Side-chain edits in a minibinder for a Tannerella VCBS repeat-containing protein

An arginine on a beta strand marks this site on the VCBS repeat-containing protein from Tannerella. Its charged tip can pair with acids, while its long stem offers a surface for aromatic rings. Around it lie strands bearing a mixture of hydrophobic and charged side chains. All structures and binding effects described here are computed, not measured.

Target sequence: MAAQTARLPKDAASARDFAPDGWHVYFTAKGDLNKDGLADIAFVIENDDSGKRVLAIAFGKKGGYRLQGQDGGRFITPDGNTDAFVDMNINADGVLTVKFLLPGNPGYNYDDRFGFRYQNNQFELVGWERRARSIENDRVHEFTSVSYTFKKIVYEDRRMKSETRQKAFHYKRMKTLGEIVPGRFEISYDDV

Starting binder, 63 residues: MSDFSSNSAFNGERFPFPSSDDEDFDFFRRAIRRLREQGGLSDKEIRRIARAELQQYKAEQAA

Structure prediction before any mutation:
């Protein structure tokens, strides 16, 4: 059968020890994702030749880590001369936050964040935020913040000094880490 | 759809992101600009260095 993008061992002592020959560790974040009191890792490996990247997640155990999953290679992928990834971290509440600086609509770049929790044996998307920042003056013109847990959208048009607007939405199911492509991710009521 | 959800769905859970994350993007942009002005580095190298600087900055603040 077709191989995965990168074949990682099930157990390893470090992010580096998970990386197969021809791949290197590009980024690592530590924190407690499954709330068992042991530090876990989320890490990105990058192919030495192609520059292809895979995000992988491993849970801490005695003596090392056990691989829990990896993306399909579309989440943290360089795009020609643009590399949108900024960083990622795991906070004290167990949220993995991944940050991107994306090209937006003409005249704008997007400061995007995606938040994931480990729940229901998967990494579910619990939040997304976008700041639409003007290329010309570096000011944030629009702010959108979504809670998929509470099914609520917050929107602000910061050009108009207008009120913060909020609305609820219907969300059919929680999307997972493997389903997200950052430059193509949009809020859709059809997803509810 | 736009109908109210059950009140139990909003039982005090926070939105997922602290406001301090804006500083990360601003730091990252400034680092990229500085590294581009120096010349001699590819965009991939510039972004890698900027990420490392951002991580160091956040580690110092978290103490």
């Amino acid at each position: 059968m077709a191989a995965q993008t990168a074949r990682l061992p099930k157990d390893a002592a470090s992010a580096r020890d998970f990386a197969p020959d021809g791949w290197h560790v590009y980024f690592t974040a530590k924190g407690d994702l499954n709330k068992d009191g042991l530090a876990d890792i989320a890490f990105v490996i990058e192919n030495d030749d192609s520059g292809k990247r895979v995000l992988a997640i491993a849970f801490g155990k005695k003596g090392g880590y056990r691989l829990q999953g990896q993306d399909g290679g579309r989440f943290i992928t360089p795009d020609g001369n643009t590399d949108a990834f900024v960083d990622m971290n795991i906070n004290a509440d167990g949220v993995l936050t991944v940050k991107f600086l994306l090209p937006g609509n003409p005249g704008y770049n997007y400061d995007d964040r995606f938040g994931f929790r480990y729940q229901n044996n998967q990494f579910e998307l619990v939040g997304w935020e976008r700041r639409a920042r003007s290329i010309e003056n570096d000011r944030v013109h629009e702010f959108t913040s979504v809670s998929y847990t509470f099914k609520k959208i917050v929107y602000e048009d910061r050009r108009m000094k207008s009120e913060t607007r909020q609305k609820a939405f219907h969300y059919k199911r929680m999307k997972t880490l493997g389903e997200i492509v950052p430059g193509r991710f949009e809020i859709s009521y059809d997803d509810v | 759809m736009s109908d109210f959800s059950s009140n139990s769905a909003f039982n005090g859970e926070r939105f997922p992101f602290p406001s301090s994350d804006d500083e990360d993007f601003d730091f990252f942009r400034r680092a990229i600009r500085r590294l581009r002005e120096q010349g001699g580095l590819s965009d991939k190298e510039i972004r890698r260095i900027a990420r490392a600087e951002l991580q160091q900055y956040k580690a110092e603040q978290a103490a």

That arginine is the target's Arg113. The binder meets the site with a loop and its second and third helices. Each mutant is made from, and compared with, the baseline, meaning the best design so far. Edits always refer to the binder.

1. Problem: What does M1W+F17H do, changing the first residue and a loop position? Solution: Predicted stability is about the same, and the baseline stays. Residue 1 has no lasting target contact in either form. Binder Phe17 lies against target Thr97, Arg113, Phe114, Gly115, Gly127, Trp128 and Glu129, whereas histidine only grazes target Arg131. The binder shifts and brings its Phe10 onto target Arg113 and Glu129, which may compensate.

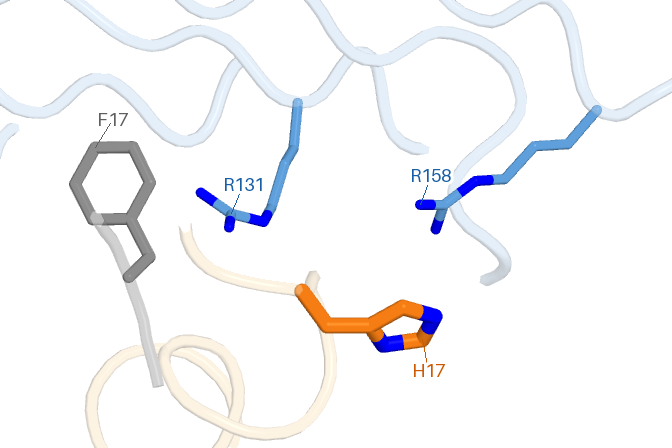
F17H near target Arg131 and Arg158, with the old binder overlaid on the new pose, the old side chain gray, the new one orange and target residues blue. The close-ups each come from a single predicted structure, whose polar contacts are dashed; the text follows the consensus of the predictions, so the two can differ.

2. Problem: How does D21H, in helix 2, fare? Solution: It is predicted to leave stability essentially unchanged and is not kept. Binder Asp21 only brushes target Arg113, while histidine rests against it. A ring can stack on arginine, but this added contact brings no evident benefit.

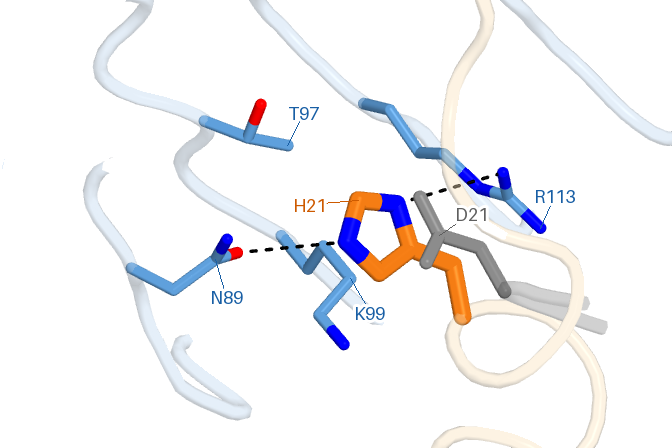
D21H with target Asn89, Thr97, Lys99 and Arg113.

3. Problem: Does S2H, in helix 1, affect the complex? Solution: The edit is predicted neither to stabilize nor to destabilize it, so the baseline stands. Neither serine nor histidine holds a contact with the target. Binder Phe10 loses touch with target Lys152, at no apparent cost.

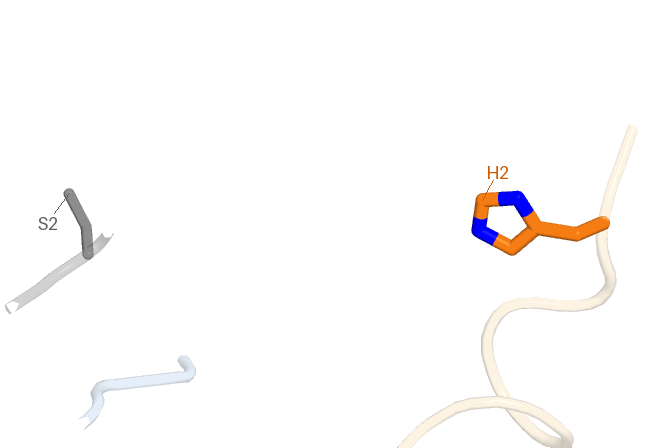
S2H, with the old binder overlaid on the new pose and no target residue near enough to draw.

4. Problem: What follows from D22P in helix 2? Solution: It is predicted to destabilize the complex greatly and is dropped. Binder Asp22 forms a salt bridge with target Arg113, while the mutant cannot be placed reliably on the target. Proline removes the charge and restricts the backbone, and either change could be responsible.

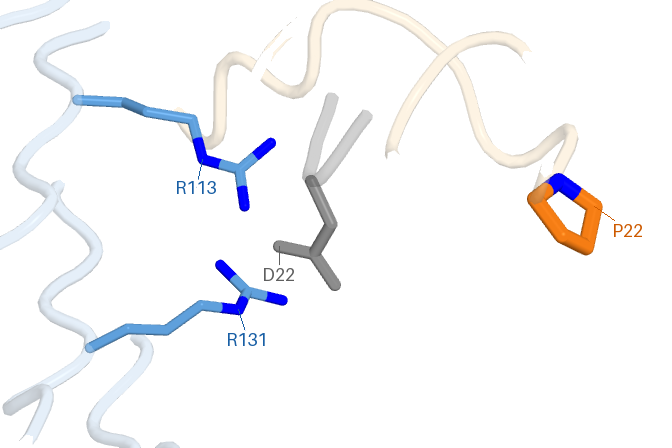
D22P overlaid on the earlier design's pose, with target Arg113 and Arg131.

5. Problem: What happens when K58D reverses a charge in helix 3? Solution: The edit is predicted to stabilize the complex, and this mutant becomes the baseline. Binder Lys58 forms a salt bridge with target Asp87 but sits near the positive target Lys99. Aspartate gives up both interactions and puts its own negative charge near Asp87, so local charges do not readily explain the gain. The accompanying shift in pose may matter more: binder Phe10, Arg14 and Phe15 gain contacts with target Thr164, Phe143 and Val95, respectively, while binder Phe10 leaves target Lys152 and binder Glu13 leaves target Phe150.

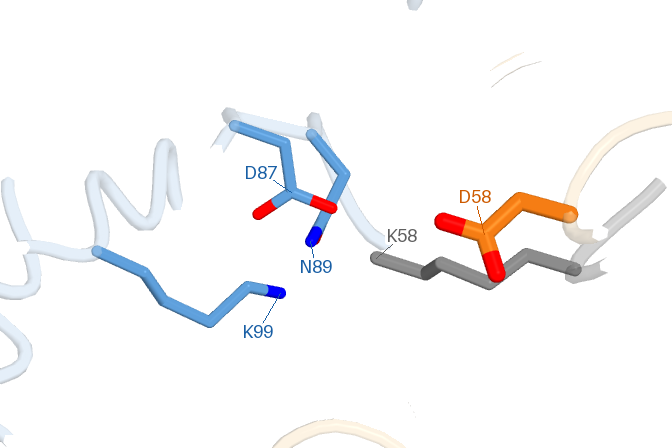
K58D with target Asp87, Asn89 and Lys99.

6. Problem: What is the effect of F10L in the loop? Solution: Computed stability hardly moves, and the baseline is retained. Binder Phe10 rests on target Val154 and Thr164, whereas leucine meets target Gln166. The exchange appears even, suggesting that this position does not need an aromatic ring.

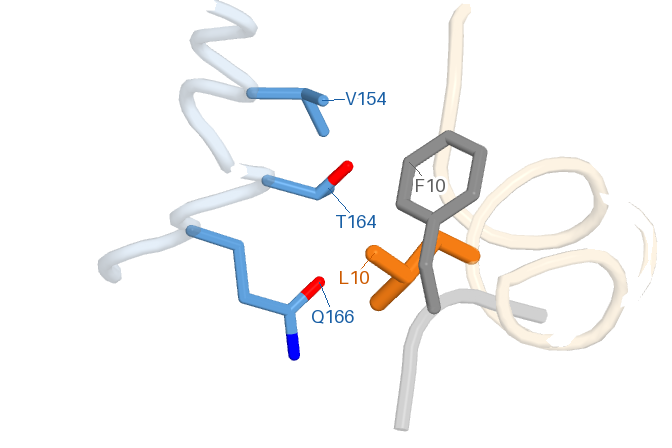
F10L with target Val154, Thr164 and Gln166.

7. Problem: How does the complex respond to F17L+F28A, in the loop and helix 2? Solution: The pair is predicted to destabilize it severely and is discarded. In the baseline, binder Phe17 covers the patch around target Gly115 and Gly127, and binder Phe28 covers target Val86 and Leu101. The mutant has no dependable pose. Both edits shrink hydrophobic side chains, so lost packing is a likely cause, though their shares cannot be separated.

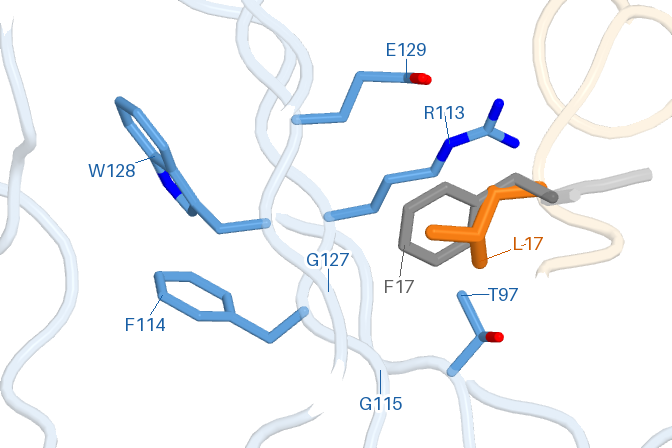
F17L with target Thr97, Arg113, Gly115, Gly127 and their neighbors.

8. Problem: What does L54P do in helix 3? Solution: It is predicted to destabilize the complex, so leucine stays. Binder Leu54 leans on target Asp87, but proline makes no lasting contact. The binder also moves, its Phe15 trading target Gly127 and Ser147 for Arg117 and Phe150. Proline lacks the backbone hydrogen that a helix uses for bonding, so a distorted helix may underlie the shift.

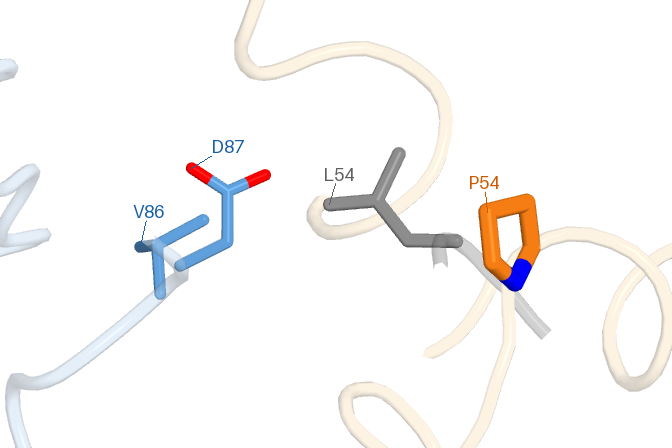
L54P with target Val86 and Asp87.

9. Problem: What comes of R51L+D58Y, both in helix 3? Solution: Strong destabilization is predicted, and neither edit is kept. Binder Arg51 hydrogen-bonds to target Tyr26 and the backbone of Asp83 and Phe85, and forms a salt bridge with Asp83. Binder Asp58 sits near target Asp87. No trustworthy placement emerges for the mutant, so the cause could be the leucine, the bulky tyrosine or their combination.

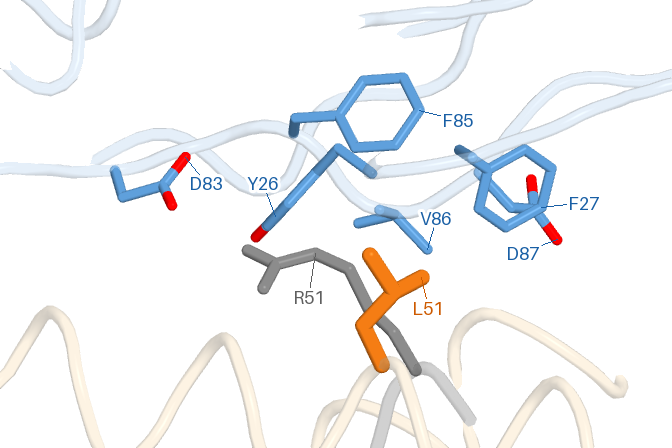
R51L with target Tyr26, Phe27, Asp83, Phe85, Val86 and Asp87.

10. Problem: How do the loop edits F10L+P18A fare together? Solution: They are predicted to stabilize the complex, and both join K58D in the baseline. Binder residue 10 again exchanges target Val154 and Thr164 for Gln166, while residue 18 only skims target Arg113 as either proline or alanine. Since F10L alone is neutral, the gain seems to involve P18A, by itself or with the leucine. The contacts do not explain it, although alanine may let the loop settle more freely.

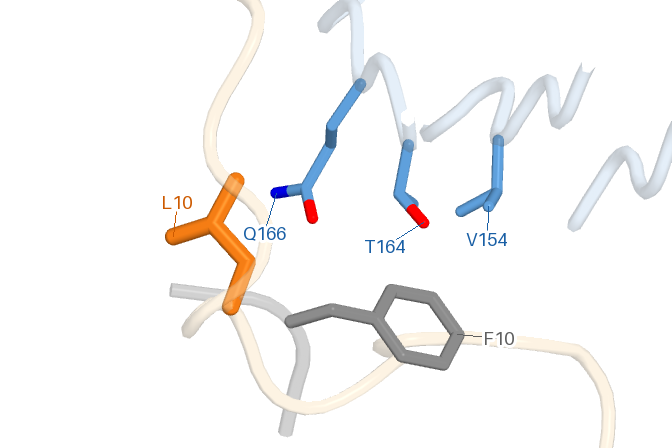
F10L beside target Val154, Thr164 and Gln166.

11. Problem: What results from F17V+F25L, in the loop and helix 2? Solution: These edits are predicted to destabilize the complex sharply and are set aside. Binder Val17 keeps only a glancing contact with target Arg113 in place of the ring's broad footprint. Binder Leu25 still meets target Val86, Lys99 and Asp111 but loses Phe100 and Arg113. The pose shifts, and new hydrogen bonds from binder Ser8 and Ala9 to target Glu129 and Ser145 apparently cannot make up for the lost packing.

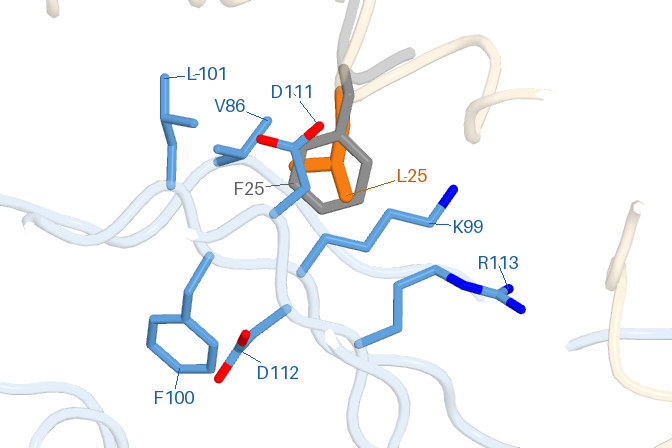
F25L with target Val86, Lys99, Phe100, Asp111, Arg113 and their neighbors.

12. Problem: What does R51S change in helix 3? Solution: Predicted stability stays about level, and the baseline keeps arginine. Serine gives up the contacts with target Tyr26, Phe27, Asp83 and Phe85, retaining a hydrogen bond to the backbone of Val86. It also removes a positive charge near target Arg53, although binder Arg48 now approaches that residue. Binder Arg47 gains a hydrogen bond to the backbone of target Leu101, perhaps offsetting the losses.

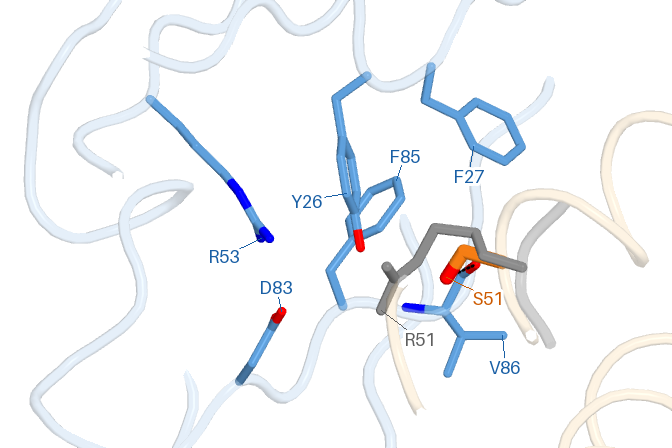
R51S with target Tyr26, Phe27, Arg53, Asp83, Phe85 and Val86.

13. Problem: How does F17L+R29W, in the loop and helix 2, compare? Solution: It is predicted to destabilize the complex greatly, leaving the baseline in place. Binder Phe17 spans the target's glycine patch, and binder Arg29 forms a salt bridge with target Asp111 while lying against Arg133. The mutant's position is too uncertain to read contacts from. Losing the flat ring, replacing the charge with a bulky tryptophan, or both could account for the result.

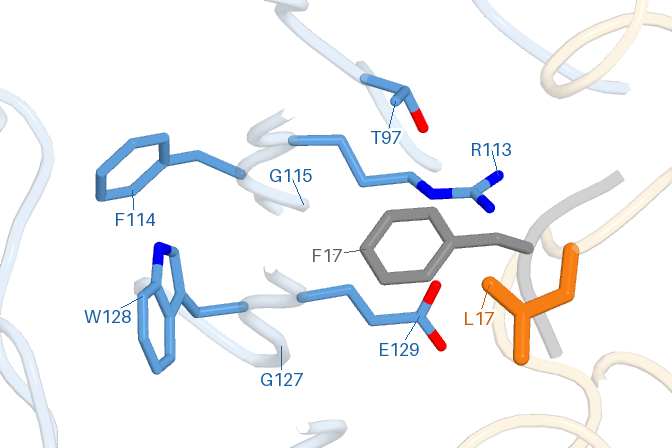
F17L with target Thr97, Arg113, Phe114, Gly115, Gly127, Trp128 and Glu129.

14. Problem: What is the outcome of R51V in helix 3? Solution: Valine is predicted to stabilize the complex and enters the baseline. It sheds arginine's polar bonds and its charge near target Arg53, yet still nestles against target Tyr26, Phe27 and Phe85. Binder Arg47 gains hydrogen bonds to the backbone of target Ala84 and Leu101. Serine also removes the charge but lacks this packing, so a compact hydrophobic group appears to suit the aromatic cluster. Leucine, tried only alongside D58Y, gives no clean comparison.

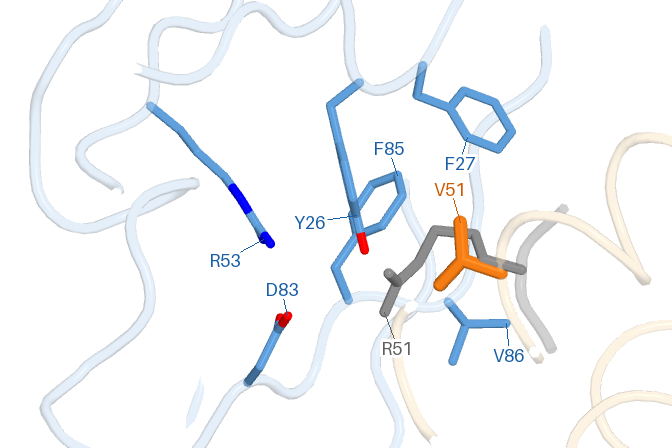
R51V with target Tyr26, Phe27, Arg53, Asp83, Phe85 and Val86.

15. Problem: What happens with D24E+R29Y, both in helix 2? Solution: The prediction is a large destabilization, and the pair is not carried forward. Binder Glu24 preserves aspartate's salt bridge to target Lys99. Binder Tyr29 hydrogen-bonds to target Asp111 and touches Arg133 and Asp138, but cannot form arginine's salt bridges to the two acids. That loss is a plausible cause, though the pose also shifts and neither edit is tested alone.

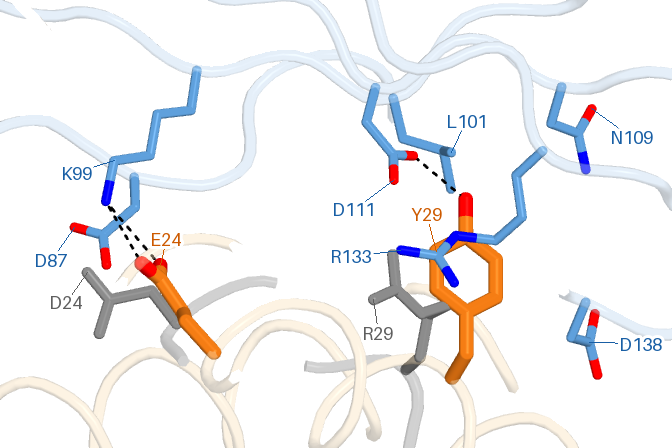
D24E+R29Y with target Asp87, Lys99, Asp111, Arg133, Asp138 and their neighbors.

16. Problem: What does F15L+F17Y do in the loop? Solution: It is predicted to destabilize the complex severely, so the baseline holds. Binder Phe15 lies on target Val95, Val126, Gly127 and Ser147, whereas leucine finds no steady partner in the shifted pose. Binder Tyr17 leaves the glycine patch and merely grazes target Glu129. Its hydroxyl may be hard to accommodate there, but that effect cannot be separated from losing the ring at position 15.

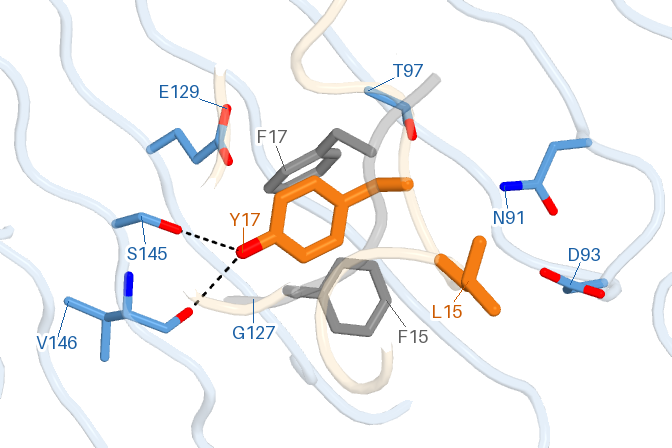
F15L+F17Y with target Thr97, Gly127, Glu129, Ser145 and their neighbors.

17. Problem: How does F25W, in helix 2, turn out? Solution: This edit is predicted to destabilize the complex greatly and is rejected. Like phenylalanine, tryptophan meets target Lys99, Asp111 and Arg113. It adds target Asp112 and a hydrogen bond to the backbone of Phe100, but no longer lies snugly against Val86 or Phe100. The larger ring probably fits less well, though the contacts hardly explain so large a loss.

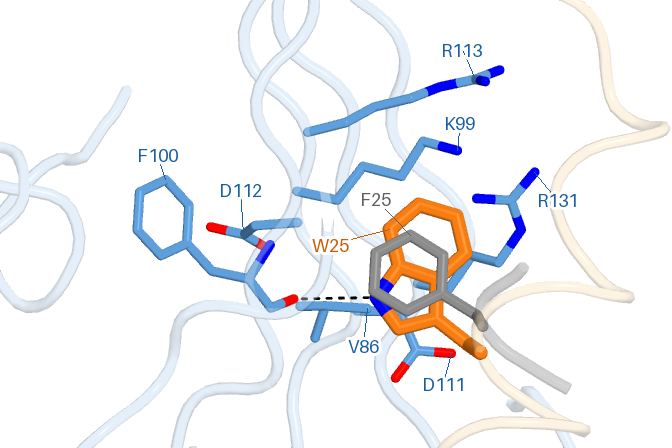
F25W with target Val86, Lys99, Phe100, Asp111, Asp112, Arg113 and Arg131.

The best design overall is mutant 14, which carries F10L+P18A+R51V+K58D. Together these edits are predicted to stabilize the complex greatly relative to the start, and the interface is modelled with confidence.

Final binder: MSDFSSNSALNGERFPFASSDDEDFDFFRRAIRRLREQGGLSDKEIRRIAVAELQQYDAEQAA

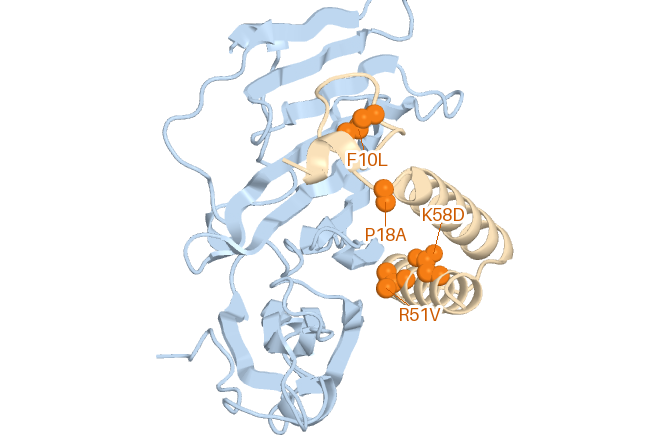
The whole final complex, with the target pale blue, the binder pale orange and side chains that differ from the start as orange spheres.

The predictions favor a binder that lays phenylalanines across the target's strands. Binder Phe17 covers target Gly115 and Gly127 beside Arg113, where the absence of side chains probably makes room for a flat ring. Binder Phe15 covers target Val95 and Val126, binder Phe25 fits among target Val86, Lys99 and Arg113, and binder Phe28 meets target Val86 and Leu101.

Around these rings, the favored design pairs charges: binder Asp21 and Asp24 with target Lys99, binder Asp22 with target Arg113 and Arg131, and binder Arg29 with target Asp111 and Asp138. The predictions also favor compact, hydrophobic valine at binder position 51, against the target's aromatic cluster. For less clear reasons, they prefer binder Asp58, and Ala18 together with Leu10.

They argue against proline at binder positions 22 and 54 and tryptophan at 25. Shrinking the binder's phenylalanines at 15, 17, 25 and 28 or replacing its Arg29 with an aromatic residue also looks risky, although that evidence comes from paired edits, and one mutant with histidine at 17 holds level in a shifted pose.